Q: The target is a bacterial mRNA interferase: MSRVREAPIAPAVRRRGEIWFADLDPIVGREQAGRRPVLIISDDTFSNGPADLVIVCPMTSTLRPIRSFVVIAPPEGGVTVPSAIMCHQVRTISVKRLIERWGAVSGATQQKVSDIVRILIP

The starting binder is a nanobody: QVQLQESGGGLVQPGGSLRLSCAASGFNVSSDNMNWVRQAPGEGREWVSSITSRGGKTYYADSVKGRFTIARDNVKNTLYLLMDSLKSDDTAVYYCARQPYDFAFKYSTFGSWGQGTQVTVSS

Structure prediction before any mutation:
């Protein structure tokens, strides 16, 4: 009978490019509020590390022609309607705000979001 | 009171065409994102097409791109779905739905739904 090895490294529960339904309340000021999907943009090591934090872009179902929005449509990311990733609303949140994984976006979408975020944070 | 009433469904042969209408009352059809959603027998609901409240930008599910066209007529306060090159897989009840909120990510949070119109594509 093998000894219990040091606990296996837990599989990455939260991965970059995943869409998770999240509770963003309470908020202050003009922060995006409410229960809504978010795109995880932080790398997997950080997202599953001891800080219990993820860096995300919240999403909106109000589609506006704003260059910081990246629109995805079903079935991408597990969204049920066309939804916009708000790259200008990047924020760090507690993993405890994450409620339910909906899916993952394509690599092309991840790249587009990354490019826009880099432009906004030079 | 907000109401949506679909019409224009029916039985068509594969390759045929239909125009669905969704008459709206109680709000302006141009003021909100509007959607067509369909449900085949024994299946979950499937998003088909959207038109935005501003600019009228349109979005389509991959399964209907190039075949379906969403449009609205602000004078008649009516949403349309023009369906060409129909296939048996398009058989479903088609609903129009109003999406007034920026948090409406699930069908249960849409503001209003019509009662649906049946489209049957028989081979």
């Amino acid at each position: 009978m093998s000894r219990v090895r040091e606990a296996p490294i837990a599989p990455a529960v939260r991965r970059r490019g995943e869409i998770w339904f999240a509770d963003l309340d309470p908020i202050v000021g003009r922060e995006q509020a409410g229960r809504r999907p978010v795109l995880i943009i932080s790398d997997d090591t950080f997202s599953n590390g001891p800080a219990d934090l993820v860096i995300v872009c919240p999403m909106t179902s109000t589609l506006r022609p704003i260059r910081s929005f990246v629109v995805i449509a079903p079935p991408e990311g597990g969204v049920t309607v066309p939804s916009a990733i708000m790259c200008h609303q990047v924020r760090t949140i507690s993993v405890k705000r994450l409620i339910e994984r909906w899916g993952a976006v394509s690599g092309a979408t991840q790249q587009k979001v990354s490019d826009i975020v880099r432009i906004l944070i030079p | 009171q907000v109401q949506l009433q679909e019409s224009g469904g029916g039985l068509v042969q594969p390759g045929g065409s239909l125009r669905l209408s969704c008459a709206a009352s109680g709000f302006n059809v141009s003021s909100d994102n509007m959607n067509w959603v369909r449900q085949a027998p024994g299946e979950g609901r499937e998003w088909v097409s959207s038109i935005t409240s501003r600019g009228g930008k349109t979005y389509y599910a991959d399964s209907v791109k190039g075949r379906f066209t969403i449009a609205r007529d602000n004078v008649k306060n009516t949403l349309y779905l023009l369906m060409d090159s129909l296939k048996s897989d398009d058989t479903a009840v088609y609903y129009c739905a109003r999406q007034p909120y920026d948090f409406a990510f699930k069908y249960s949070t849409f503001g209003s739904w019509g009662q649906g119109t049946q489209v049957t594509v028989s081979s």

How does it sit on the target?

A: The structures and binding outcomes here are computational estimates, and none has been measured. Numbering is sequential along each chain, not an antibody scheme.

In the binder's CDR3 loop, Phe105 nestles among target Arg36, Pro37, Met59, Thr60, Ser61, Ser83 and Trp102. Binder Asp102 forms a salt bridge with target Arg36 and pairs backbones with Ser61. From CDR1, Asn33 hydrogen-bonds to the target's Ser61 backbone, while CDR2 and framework Trp47 cover a patch including target Leu63, Val71 and Pro82. Each variant is compared with its parent, the best design so far.

Q: Would Tyr107Phe with Gly111Ala be preferred over the parent?

A: No, the parent is predicted to bind far better. Phenylalanine lacks the hydroxyl that bonds to the target's Thr80 backbone, and alanine may constrain CDR3 where glycine has no stable target contact. The variant has no reliable pose, and neither edit can be singled out.

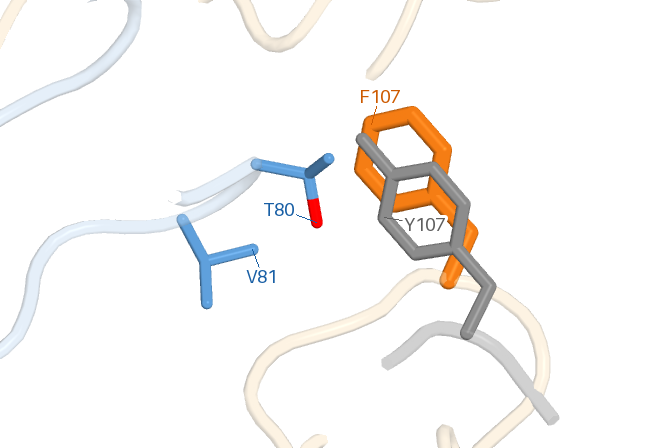
Tyr107Phe, with the old side chain gray, the new one orange, and target Thr80 and Val81 blue. These views use one predicted model apiece and draw its polar contacts as dashes; the text follows the consensus of the predictions, so the two can differ.

Q: Does Phe105Gln make the binder stick better?

A: No, predicted binding is far worse, with no dependable placement. Polar glutamine probably cannot replace the ring's packing against target Pro37, Met59 and Trp102.

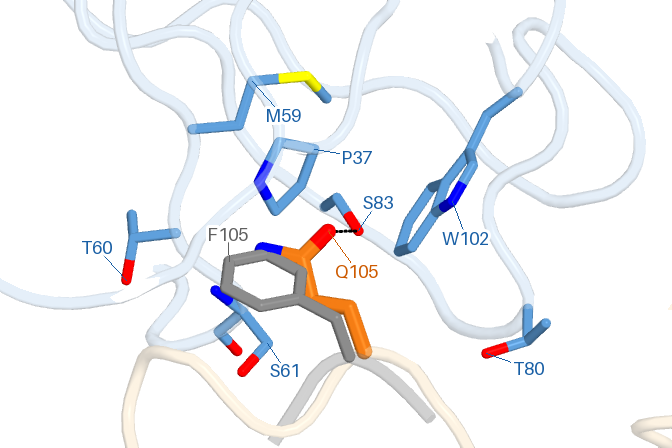
Phe105Gln among target Pro37, Met59 and Trp102.

Q: Does Tyr59Trp with Asp102Tyr weaken binding?

A: Yes, it is predicted to. The pair removes the charge facing target Arg36 and enlarges a ring resting on target Leu63, Val71 and Pro82. Either could hurt, and the new contacts are uncertain.

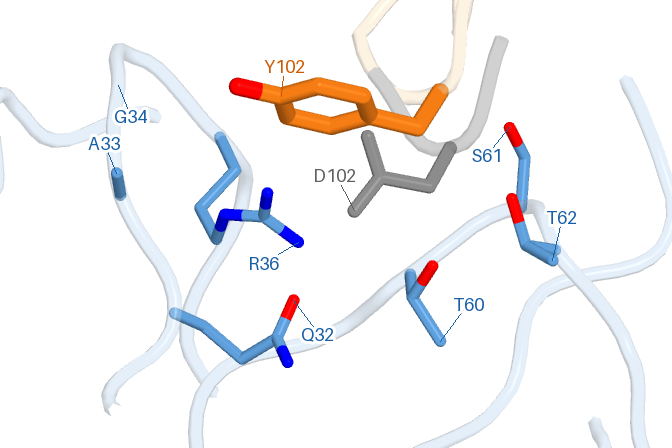
Asp102Tyr near target Gln32, Arg36 and Ser61.

Q: Does Phe105Ile leave binding unchanged?

A: No, predicted binding falls sharply, and no clear pose emerges. Isoleucine is nonpolar too, so the site around target Met59 seems to need the ring's size or flatness as well.

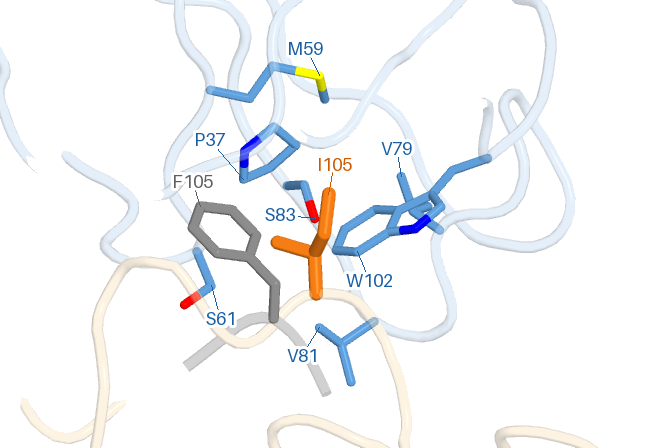
Phe105Ile among target Pro37, Met59 and Trp102.

Q: Would Gln99Ser be preferred over the parent?

A: No, the prediction strongly favors the parent and leaves the variant's placement unsettled. Binder Gln99 only grazes target Ser61 and Val81, so its contacts do not explain the loss.

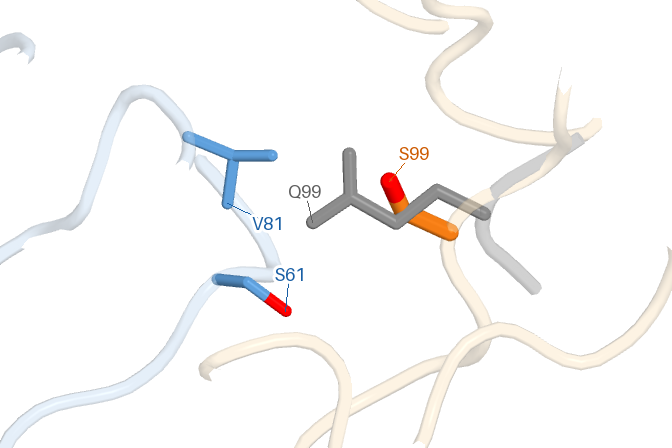
Gln99Ser near target Ser61 and Val81.

Q: Does Phe103Leu with Tyr107Phe improve binding?

A: Yes, predicted binding improves, and this variant becomes the parent. Leu103 rests against target Arg36, which phenylalanine only brushes. Phe107 trades the hydrogen bond to target Thr80 for packing on Val81. Binder Asp102 also gains a backbone bond to target Thr62 and loses its bond to Gln32.

Better nonpolar fit may explain the gain, though neither edit is isolated. Evidently, losing the hydroxyl at 107 is tolerable in this combination.

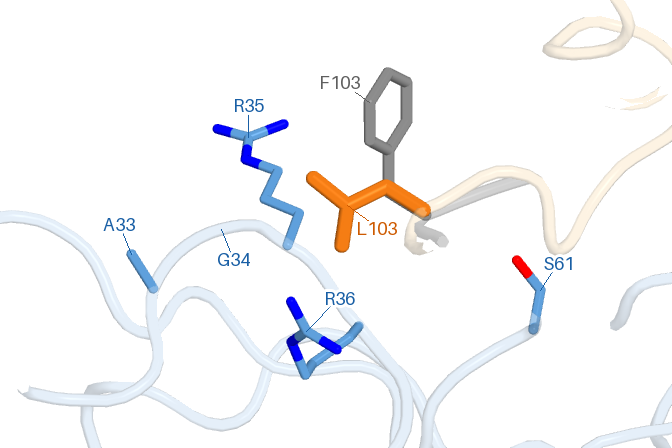
Phe103Leu near target Arg35, Arg36 and Ser61.

Q: Does Tyr59Phe with Phe110Lys weaken binding?

A: Yes, severely in the prediction, which gives no trustworthy pose. Lysine puts a charge where a ring meets the target's nonpolar Val81. That is a plausible cause, but the hydroxyl lost at binder position 59 could also matter.

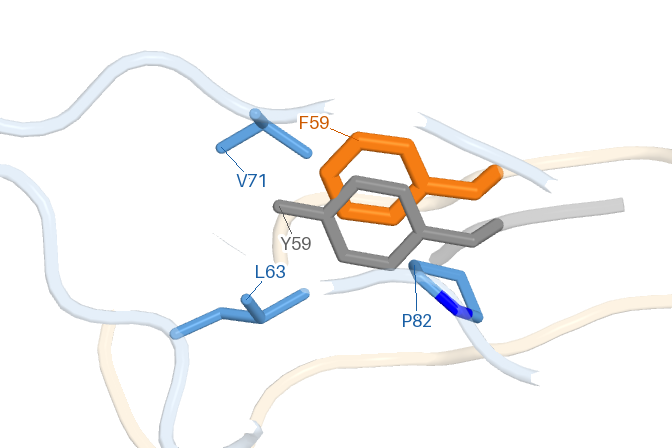
Tyr59Phe beside target Leu63, Val71 and Pro82.

Q: Does Phe105Pro leave binding unchanged?

A: No, computed binding drops steeply, without a settled pose. Proline removes the ring and restricts a backbone that bonds to target Thr80 in the parent, so both packing and loop shape may suffer.

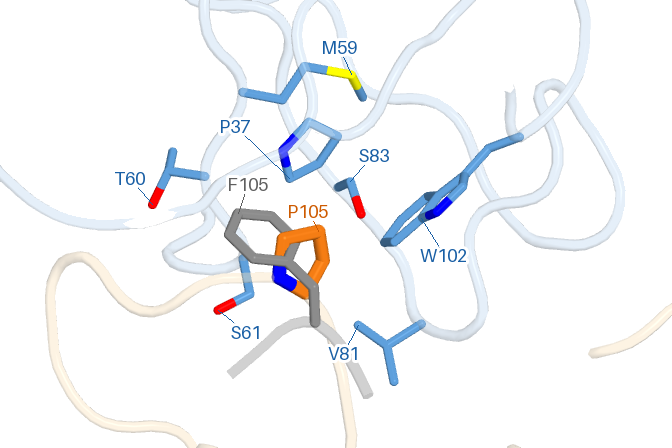
Phe105Pro among target Pro37, Met59 and Ser83.

Q: Would Phe105Trp be preferred over the parent?

A: No, the parent is expected to bind better. Tryptophan keeps most of the packing and reaches target Trp102, but loses target Ser83 and the bond to Thr80. Binder Asp102 loses its backbone pairing with target Ser61, and binder Leu103 comes off target Arg36. The larger ring appears to fit at its neighbors' expense.

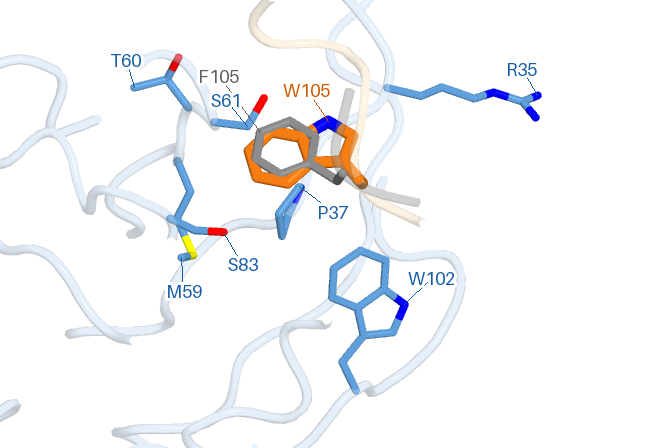
Phe105Trp among target Met59, Ser61, Ser83 and Trp102.

Q: Does Ser50Tyr with Phe105Val make the binder stick better?

A: No, modelled binding is far worse, and the pose is uncertain. Valine probably underfills the ring's site, while tyrosine may crowd target Pro82, which serine only skims. Their effects cannot be separated.

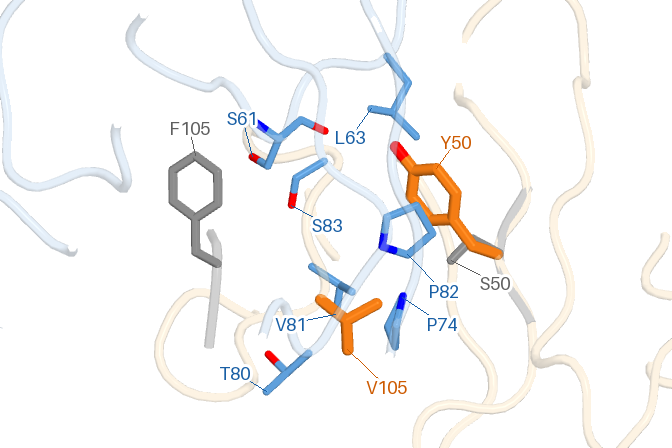
Ser50Tyr and Phe105Val laid onto the parent's pose, near target Ser61, Pro82 and Ser83.

Q: Does Phe107Asn weaken binding?

A: Yes, the predicted loss is large, with no reliable placement. A short polar amide is probably a poor substitute for a ring against target Val81.

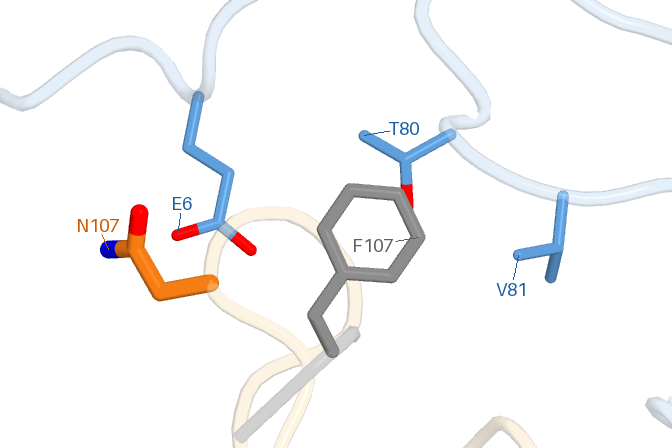
Phe107Asn laid onto the parent's pose, near target Thr80 and Val81.

Q: Does Tyr101Gly with Leu103Tyr leave binding unchanged?

A: Yes, predicted binding is about the same, so the parent stays. Packing against target Thr62 and Arg36 gives way to backbone hydrogen bonds, from Gly101 to target Ser61 and Thr62 and from Tyr103 to Ser61. Binder Asp102 loses its bond to Thr62. The gains and losses may cancel.

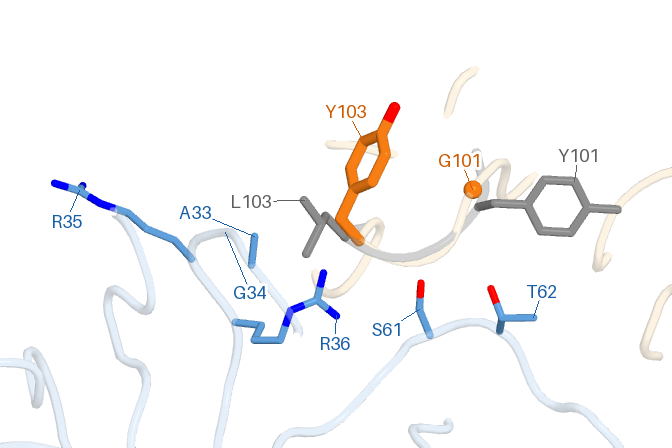
Tyr101Gly and Leu103Tyr near target Arg36, Ser61 and Thr62.

Q: Would Asp102Leu be preferred over the parent?

A: No, the parent is predicted to bind far better, and the variant cannot be placed confidently. Leucine can make neither the salt bridge to target Arg36 nor the side-chain hydrogen bond to Thr60, which likely explains the drop.

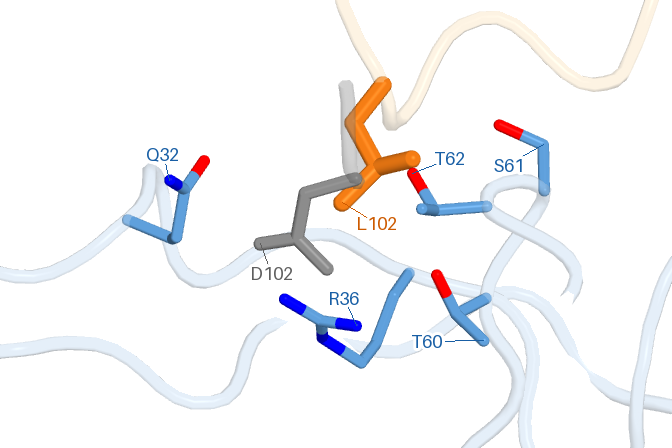
Asp102Leu near target Arg36, Thr60 and Ser61.

Q: Does Tyr101Gln with Phe105Thr improve binding?

A: No, computed binding is far worse, with no clear pose. The pair removes the rings lying against target Thr62 and around Met59. Earlier single edits make position 105 the likelier cause, without clearing 101.

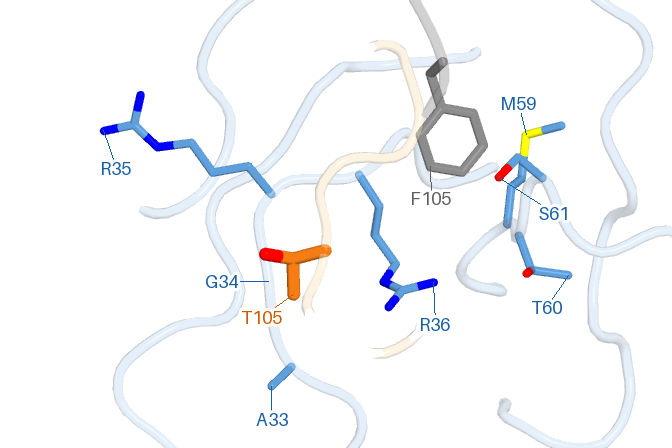
Phe105Thr laid onto the parent's pose, near target Arg36, Met59 and Ser61.

Q: Does Gln99Asn with Phe107Leu weaken binding?

A: Yes, predicted binding declines. Both original residues reach target Val81, the glutamine only lightly, whereas neither replacement keeps a stable target contact. Binder Asp102 also loses its bond to target Thr62. The smaller side chains may simply fall short.

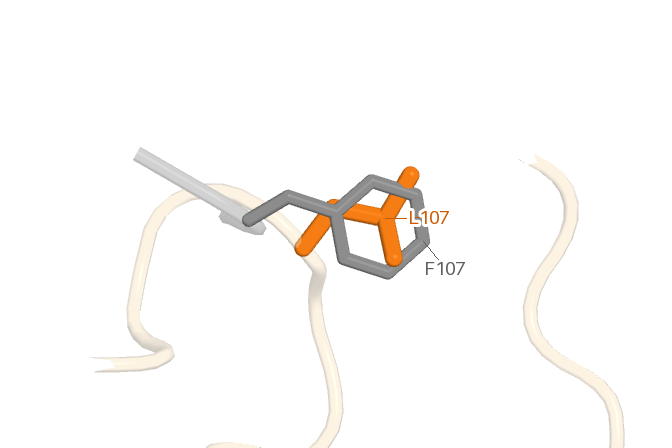
Phe107Leu with the parent laid onto the new pose, and no target residue close enough to draw.

Q: Does Asn33Gln leave binding unchanged?

A: No, predicted binding rises greatly, and this variant becomes the parent. Asparagine makes only glancing contact with target Ser61 in the outgoing parent. Glutamine hydrogen-bonds to the backbones of target Ser61 and Leu63 and lies against Leu63. Its extra methylene seems to bring the same amide within better reach.

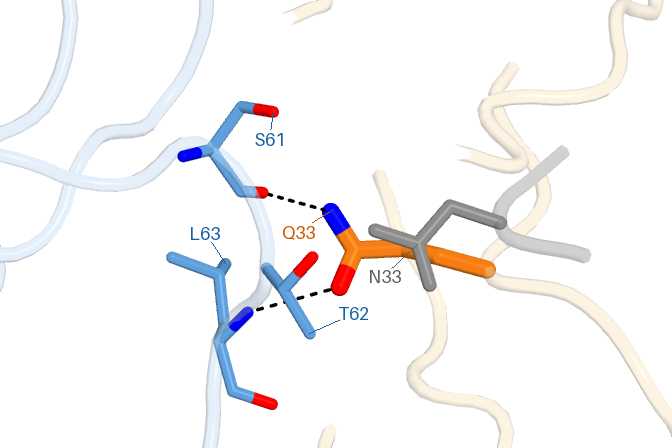
Asn33Gln beside target Ser61, Thr62 and Leu63.

Q: Would Gln33Ile with Asp102Pro be preferred over the parent?

A: No, the parent is expected to bind far better. Ile33 still touches target Leu63 but loses the amide's hydrogen bonds. Pro102 has backbone bonds to target Thr60 and Ser61 but no salt bridge to Arg36. Binder Tyr59 gains packing on target Pro82, apparently too little to offset these combined polar losses.

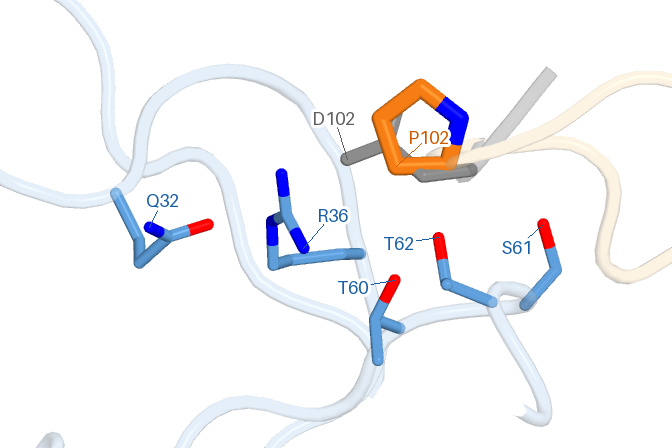
Asp102Pro near target Arg36, Thr60 and Ser61.

Q: Which design is best overall?

A: The one carrying Asn33Gln, Phe103Leu and Tyr107Phe. It is predicted to bind far better than the start, with moderate confidence in its modelled interface.

Its sequence is: QVQLQESGGGLVQPGGSLRLSCAASGFNVSSDQMNWVRQAPGEGREWVSSITSRGGKTYYADSVKGRFTIARDNVKNTLYLLMDSLKSDDTAVYYCARQPYDLAFKFSTFGSWGQGTQVTVSS

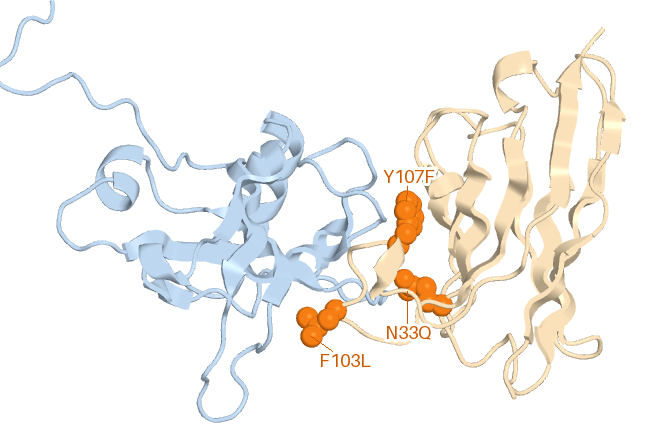
The final complex, with the target pale blue, the binder pale orange, and Asn33Gln, Phe103Leu and Tyr107Phe as orange spheres.

Q: What does this target want from a binder?

A: The predictions favor hydrogen bonds to the target's Ser61 to Leu63 loop, surrounded by well-fitted nonpolar packing. On the binder, that means glutamine at 33 to reach the loop's backbone, aspartate at 102 to pair with target Arg36, and phenylalanine at 105 to fill the site around target Pro37 and Met59. The favored design also sets Leu103 against target Arg36, Phe107 and Phe110 against target Val81, and Trp47, Thr52 and Tyr59 over the neighboring patch.

Positions 101 and 103 show some latitude when edited together. The predictions argue against smaller, polar or bulkier replacements at 105, removing the charge at 102, a small polar residue at 107, and shortening binder Gln99, however slight its contacts look.